Mutating a minibinder against ribonuclease P protein

The site posed a problem of mixed chemistry: aromatic and aliphatic side chains lay among arginines and lysines, so a binder had to cover a nonpolar patch while accommodating the positive charge around it. The target was the ribonuclease P protein component from Verrucomicrobiota, and the binder had 90 residues. Nothing here was made or assayed; all structures and outcomes were computed.

Target sequence: MRFGKINRLRLAKDFELVKADSTKADCSAFVFYLRPAPERGFSRLAVVTGRRIGCAVERNRARRIIREIFRKTAPEFETACDIIVFMRRGWEKFDFRALEAKFAKAARRALSQKRDAKI

Starting binder: MSAAKLRRLLRILLRAARESGMDENAVKKIEEELLKYIHDSKGFVEKAEELLMKYEPNFVDDDDLEGTLQYLFMMYYMGVEDDEEEEEHQ

Structure prediction before any mutation:
Amino acid sequence: MRFGKINRLRLAKDFELVKADSTKADCSAFVFYLRPAPERGFSRLAVVTGRRIGCAVERNRARRIIREIFRKTAPEFETACDIIVFMRRGWEKFDFRALEAKFAKAARRALSQKRDAKI
Amino acid sequence: MSAAKLRRLLRILLRAARESGMDENAVKKIEEELLKYIHDSKGFVEKAEELLMKYEPNFVDDDDLEGTLQYLFMMYYMGVEDDEEEEEHQ
């Protein structure tokens, strides 16, 4: 799966919806937000980097890494999801496998919590 | 958000727009319009998205410009400003 334009979460309304109906997890390297979006046939991601993360090169690298993790992980989701990842200073201390594990674990727990909350 | 914080975010947004190659007349128009909302955080955020779509519809292909707008969304909708905007004075 490629990360394409349809996988970009980008509208103000979409961020508002995630605020209203998401599970938040602090993964040290980043803060993770997930809103189940079963009405959509594909998942979306926003990778948000604050100015304190680093220079443009580091911000772009962070975006590329998280997008690659999303590309590998999203096909395993039981339903389409809107995901926001807010990068934190210090994220670069974690290698790809650690970041991937954090992402996958946060997604699994968020989807489990949403099912339980609906009951 | 305070007017002072919105003015800082406006400067950051305009800088990103210029670095992306946006026409200076469009940049000045965006500044003029957003200054009308400096005391209205919701209006500022919504107008910023509207104006970027109007004056630079290809901004969605510019990671830094789109990312700056999304950072504004995170600050307004998610309330993360306290964690990211706080500076350490050591």

At the start, binder helix 4 lay across target F15, Y33, V48, I84 and F86, while acidic residues in and just before that helix met target K5, R8, R63 and R67. Each design was made from, and compared with, the best so far, called the parent. All mutations were in the binder.

Design 1. V60A/E66F/M74I versus the parent: predicted far worse. Binder V60 had touched target R8 and R10, E66 had paired with target R8, and M74 had covered target F15, Y33, V48, I84 and F86. The mutant could not be placed reliably on the target, so no new contacts could be read and no single mutation blamed.

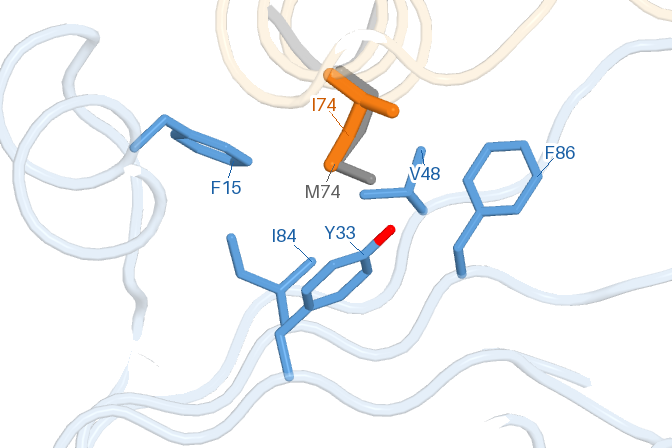
M74I with target F15, Y33, V48, I84 and F86, the old side chain in gray, the new in orange and the target residues in blue. Each close-up shows one of several predicted models, with close polar atoms joined by dashes; only those that persist from model to model count as bonds in the text.

Design 2. Under M78F, predicted affinity moved upward. The phenylalanine kept the methionine's contacts with target V18, K19 and Y33 and also reached F15 and I84. A broad ring probably filled this end of the nonpolar patch better than a thin, flexible chain. This design became the parent.

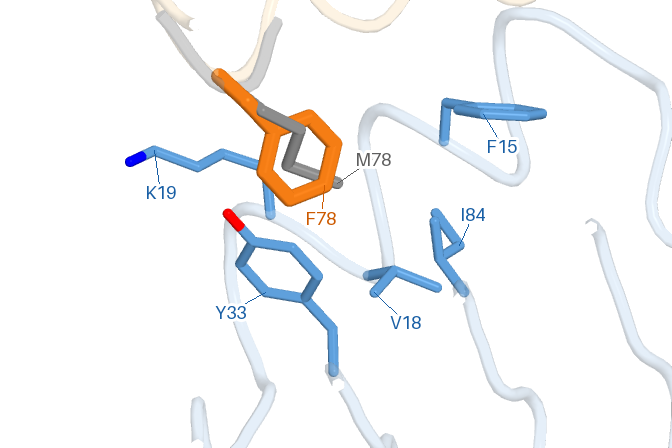
M78F with target F15, V18, K19, Y33 and I84.

Design 3. Given E19D/V60I/M74Q, the binder was expected to bind worse. Binder I60 behaved like the valine, but the shorter D19 lost a salt bridge to target R51. Q74 retained only target V48 and F86, and binder Y71 slipped off both, although F78 gained F86. An amide on the nonpolar patch was a plausible cost, inseparable here from the lost bridge.

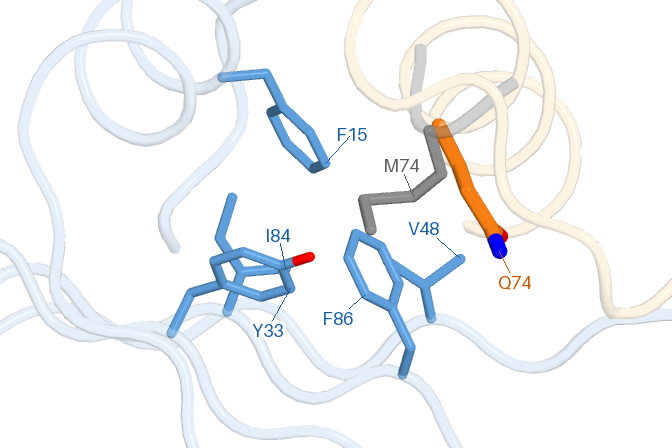
M74Q with target F15, Y33, V48, I84 and F86.

Design 4. V60A/Y71F/M74E versus the parent: predicted far worse. Binder E74 touched only target F86, F71 only target G50, and A60 lost target R10. Binder F78 picked up F86 as V80 left it. Burying a carboxylate among nonpolar groups is expensive, which made M74E the likeliest cause.

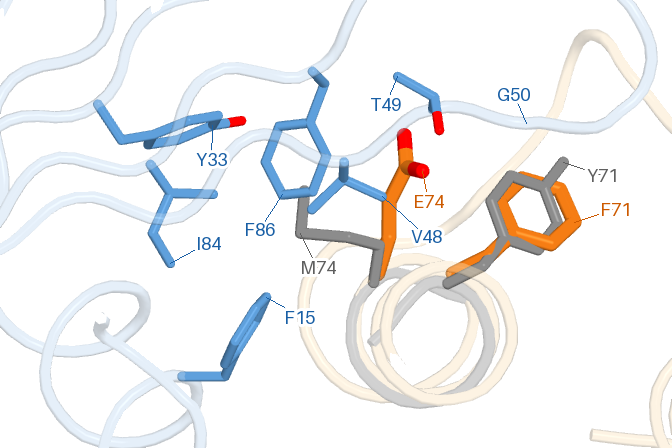
M74E and Y71F with target F15, Y33, V48, T49, G50, I84 and F86.

Design 5. Under V80Y, predicted affinity hardly moved. The tyrosine stayed against target F86 and added a hydrogen bond to target Y33, while binder M74 lost contact with Y33. Gain and loss may have cancelled, and the parent was kept.

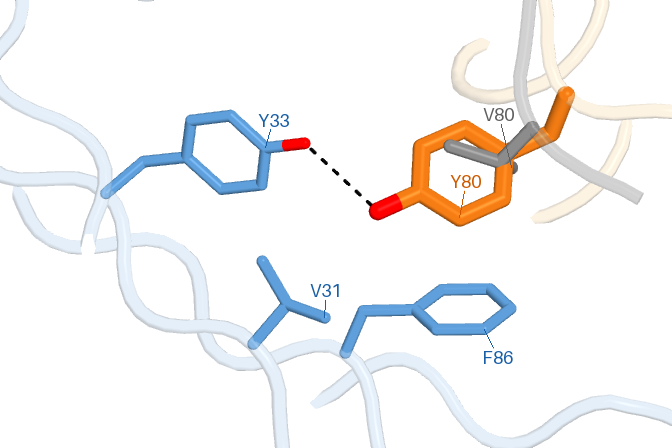
V80Y with target V31, Y33 and F86.

Design 6. Given F73K/V80A/E85D, the binder was expected to bind far worse. Binder K73 hydrogen-bonded to the backbone of target R10 and kept A12 and F15, but lost the ring's contact with L11. Binder A80 left target F86, and D85 gave up a salt bridge and backbone hydrogen bond to target R52. Binder M74 and F78 also came off target F15, suggesting that the central packing had loosened.

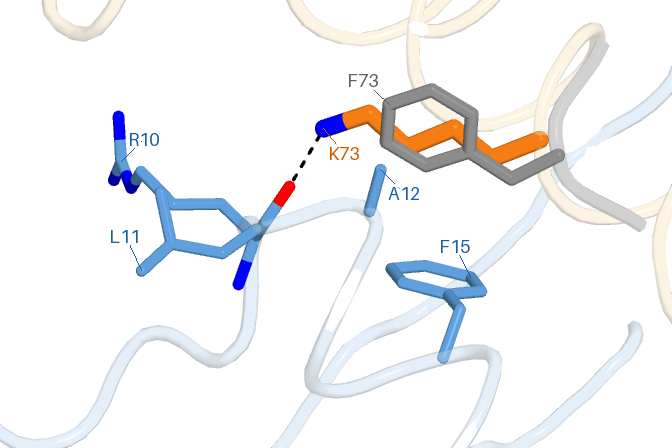
F73K with target R10, L11, A12 and F15.

Design 7. V60K versus the parent: predicted equivalent, and not retained. The lysine lost the valine's backbone hydrogen bond to target R8 and its packing against R10, while binder Q70 gained target V48. Those loop contacts seemed dispensable, which argued against V60A as the main trouble in designs 1 and 4.

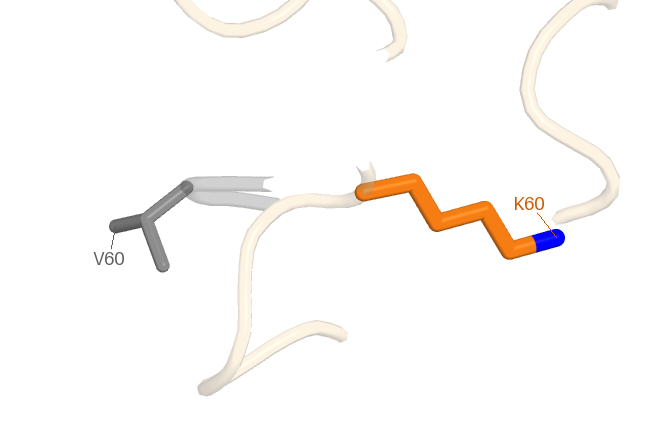
V60K, with the old binder superimposed on the new pose and no target residue near enough to draw.

Design 8. Under D64Y, predicted affinity stayed about level. Salt bridges to target R59 and R63 gave way to a glancing contact with R51. Binder E84 gained packing against target R51, and M74 lost target Y33. The bridges may have been worth little because water competes well for exposed charges. The parent stood.

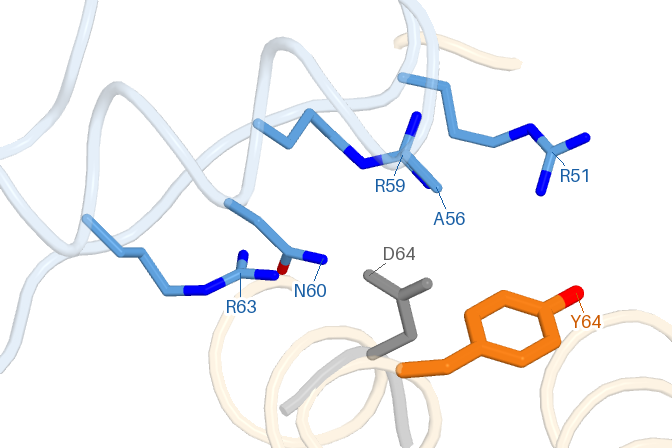
D64Y with target R51, A56, R59, N60 and R63.

Design 9. Given R8F/D61P/V80F, the binder was expected to bind worse. Binder position 8 had no lasting contact before or after. F80 added target Y33 to its contact with F86, while binder M74 lost Y33. P61 gave up the salt bridge to target K5, and neighboring V60 left target R8 and R10. Since tyrosine at 80 had been neutral, suspicion fell more on proline reshaping the loop, though it was not isolated.

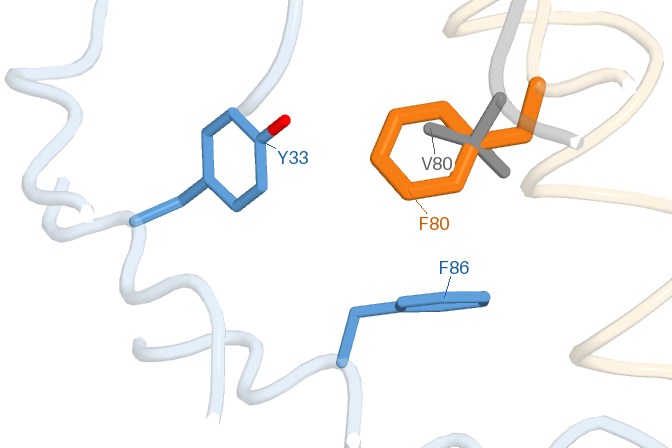
V80F with target Y33 and F86.

Design 10. D63E/Q70V/M74L versus the parent: predicted far worse. Binder D63 had paired with target R8 and R67, Q70 had hydrogen-bonded to the backbone of target L9, and M74 had spanned the nonpolar patch. Valine could not supply that side-chain bond, and leucine had less reach than methionine. With no dependable model of the complex, these explanations remained conjecture.

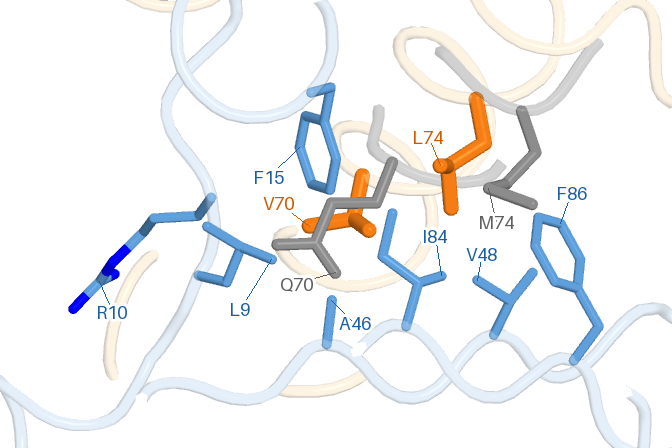
M74L and Q70V with target L9, R10, F15, A46, V48, I84 and F86.

Design 11. Under F78L/D83N/E85K, predicted affinity moved sharply downward. Binder L78 kept target V18, K19 and Y33 but lost F15 and I84, the very contacts gained in design 2. Binder N83 made a backbone hydrogen bond to target R52, while K85 lost both the bond and the salt bridge to that arginine. Reduced packing and charge reversal probably both contributed.

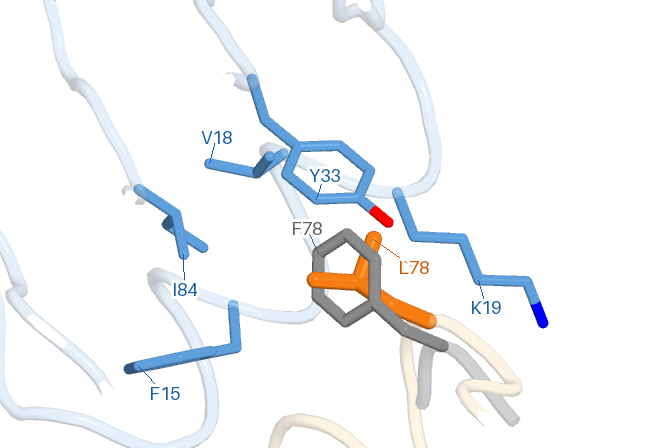
F78L with target F15, V18, K19, Y33 and I84.

Design 12. Given V60G/L72I/M74F, the binder was expected to bind better. Binder G60 only grazed target R8, and position 72 stayed out of contact. F74 met the same target residues as the methionine; elsewhere, binder R15 gained packing against target R51 and V80 left target F86. The contacts did not explain the gain, though a rigid ring may have fitted the aromatic patch more closely. All three mutations passed into the new parent.

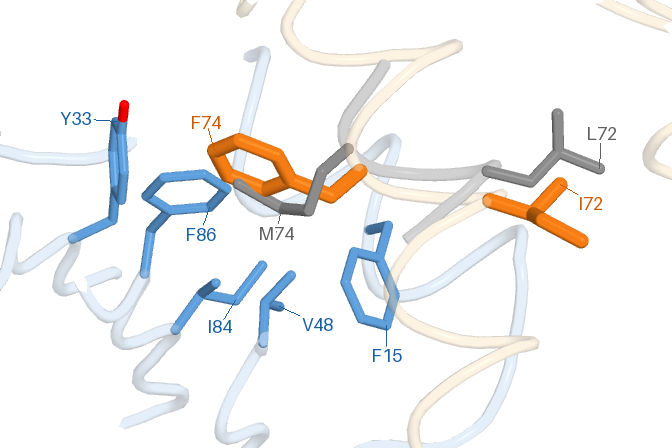
M74F and L72I with target F15, Y33, V48, I84 and F86.

Design 13. E49A/E66P/E86T versus the parent: predicted far worse. Binder A49 lost packing against target L11 and a hydrogen bond to the backbone of A12. P66 lost salt bridges to target R8 and R10, and T86 lost a faint contact with target R52. Proline, lacking a backbone NH, may also have disturbed the beginning of helix 4.

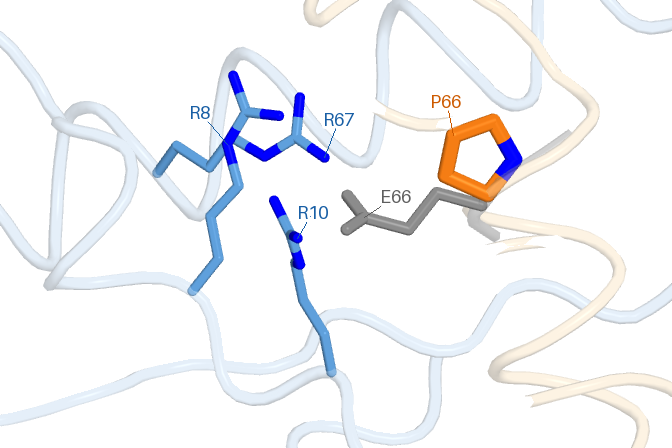
E66P with target R8, R10 and R67.

Design 14. Under D63E/F74M/Y77F, predicted affinity was essentially unchanged. Binder E63 kept target R67 and exchanged R8 for R63. M74 and F77 retained their predecessors' partners, and V80 regained target F86. Methionine thus remained workable at 74 in this combination, and D63E looked an unlikely sole cause of the drop in design 10. The parent was kept.

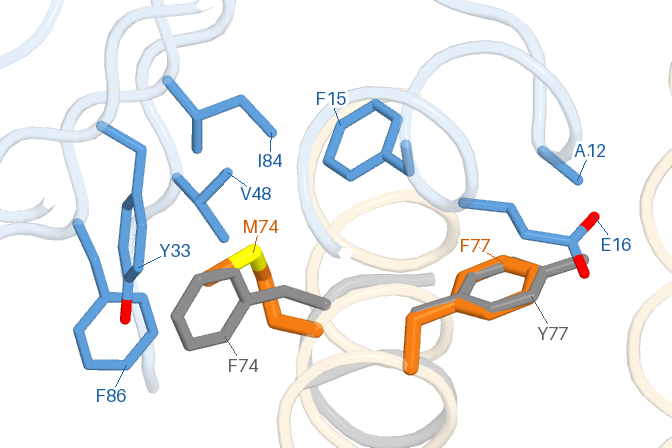
F74M and Y77F with target A12, F15, E16, Y33, V48, I84 and F86.

Design 15. Given E19Y/D63W/Y71T, the binder was expected to bind worse. Binder Y19 lost only marginal contacts, but W63 traded salt bridges with target R8 and R67 for packing against N60. The small T71 scarcely reached target V48 and T49, where tyrosine had covered V48 and G50. Binder R15 also left target R51. Lost charge pairing or lost ring surface could each have accounted for the decline.

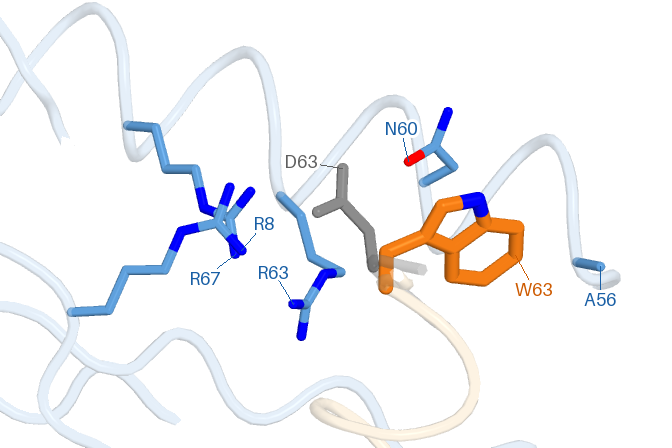
D63W with target R8, A56, N60, R63 and R67.

Design 16. E86R versus the parent: predicted equivalent, and not retained. The glutamate had only brushed target R52, and the arginine made no lasting contact. Even against this basic target, charge reversal seemed harmless at a position so little engaged.

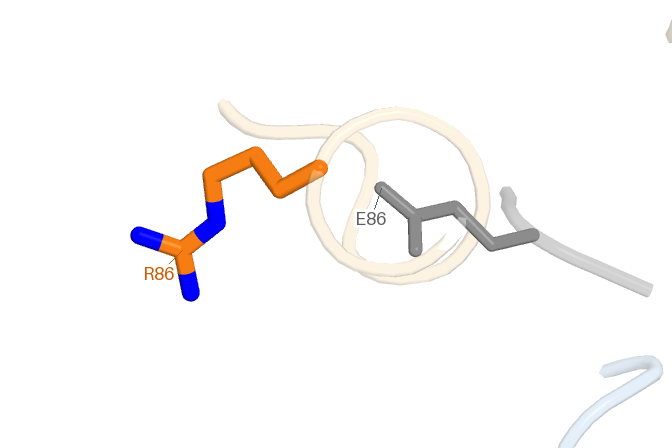
E86R, with the old binder superimposed on the new pose and no target residue near enough to draw.

Design 17. Under R15E/E66Q/D83E, predicted affinity did not move appreciably. Binder E15 turned a like-charge approach to target R51 into a salt bridge. Q66 lost its bridges to target R8 and R10 but still hydrogen-bonded to and lay against R10, and E83 lost a faint contact with target R52. The electrostatic changes may have balanced, and the parent stood.

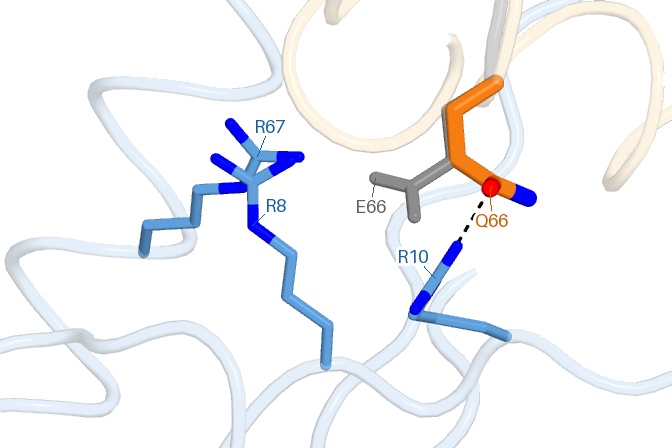
E66Q with target R8, R10 and R67.

Design 18. Given M53F/G60D/F78W, the binder was expected to bind better. Binder F53 lay against target R10 and L11, where methionine had hardly reached L11, while D60 still only grazed target R8. W78 kept the phenylalanine's partners and added a hydrogen bond to target Y33, as an indole NH can. Binder M75 gained target F86 and Y77 gained K19, though R15 left R51. Either new ring might have driven the gain, and all three mutations were carried forward.

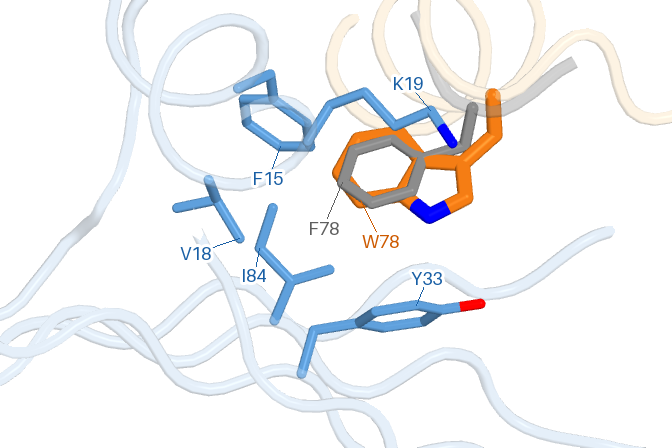
F78W with target F15, V18, K19, Y33 and I84.

Design 19. F74M/Y77F/D82E versus the parent: predicted worse. Binder M74 and F77 kept the same partners, and position 82 remained out of contact. Binder R15 gained target R51 and Y71 gained F86, but W78 lost its hydrogen bond to target Y33. Since F74M/Y77F had been tolerated in design 14, the original rings may have mattered here by holding the tryptophan in position.

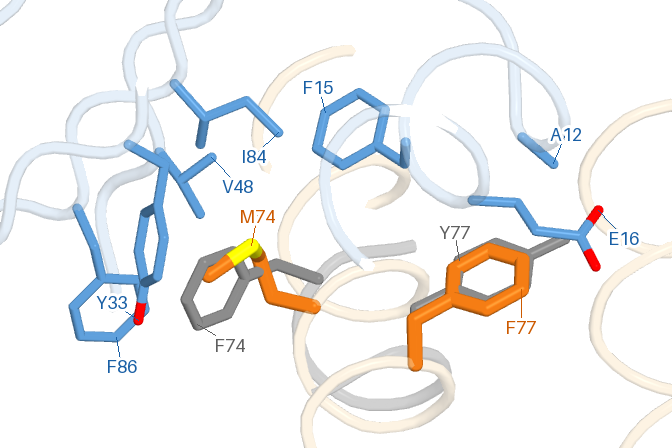
F74M and Y77F with target A12, F15, E16, Y33, V48, I84 and F86.

Design 18 was the best overall. It differed from the start by M53F/V60D/L72I/M74F/M78W and was predicted to bind far better, with a confidently modelled interface.

Final binder: MSAAKLRRLLRILLRAARESGMDENAVKKIEEELLKYIHDSKGFVEKAEELLFKYEPNFDDDDDLEGTLQYIFFMYYWGVEDDEEEEEHQ

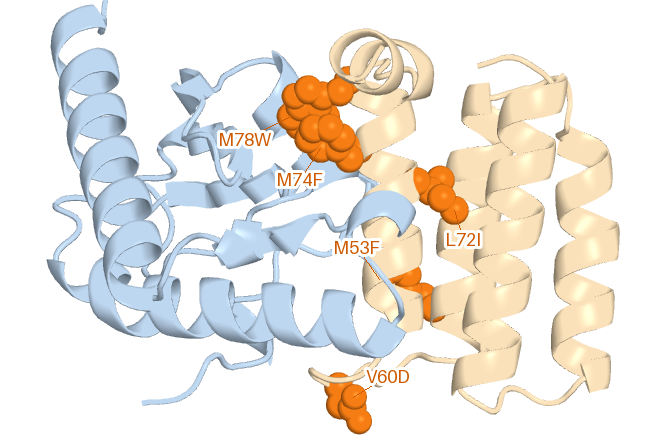
The final complex, target in pale blue and binder in pale orange, with side chains that differ from the start as orange spheres.

The predictions favored an aromatic face on binder helix 4: Y71 over target V48 and G50, F73 against L11, A12 and F15, F74 across F15, Y33, V48, I84 and F86, and Y77 along A12 to K19. A large ring at binder 78 had the clearest support, since M78F was the only gain from a lone mutation. Tryptophan there, bonded to target Y33, and binder F53 against target R10 and L11 were favored as part of a group. Phenylalanine or methionine suited position 74, whereas isoleucine, leucine, glutamine and glutamate appeared only in poorer designs, always alongside other mutations.

Around this core, the predictions favored keeping binder E49 and Q70 for hydrogen bonds to the target backbone, and acids at 61, 63 and 85 near target R8, R67 and R52. Position 66 accepted glutamate or, in combination, glutamine. Single mutations at binder 60, 64, 80 and 86 made little difference. The changes to avoid, judging from grouped mutations, were polar side chains on the nonpolar patch, loss of the rings at 71, 73 or 78, proline at 61 or 66, and a shortened or positive side chain at 85.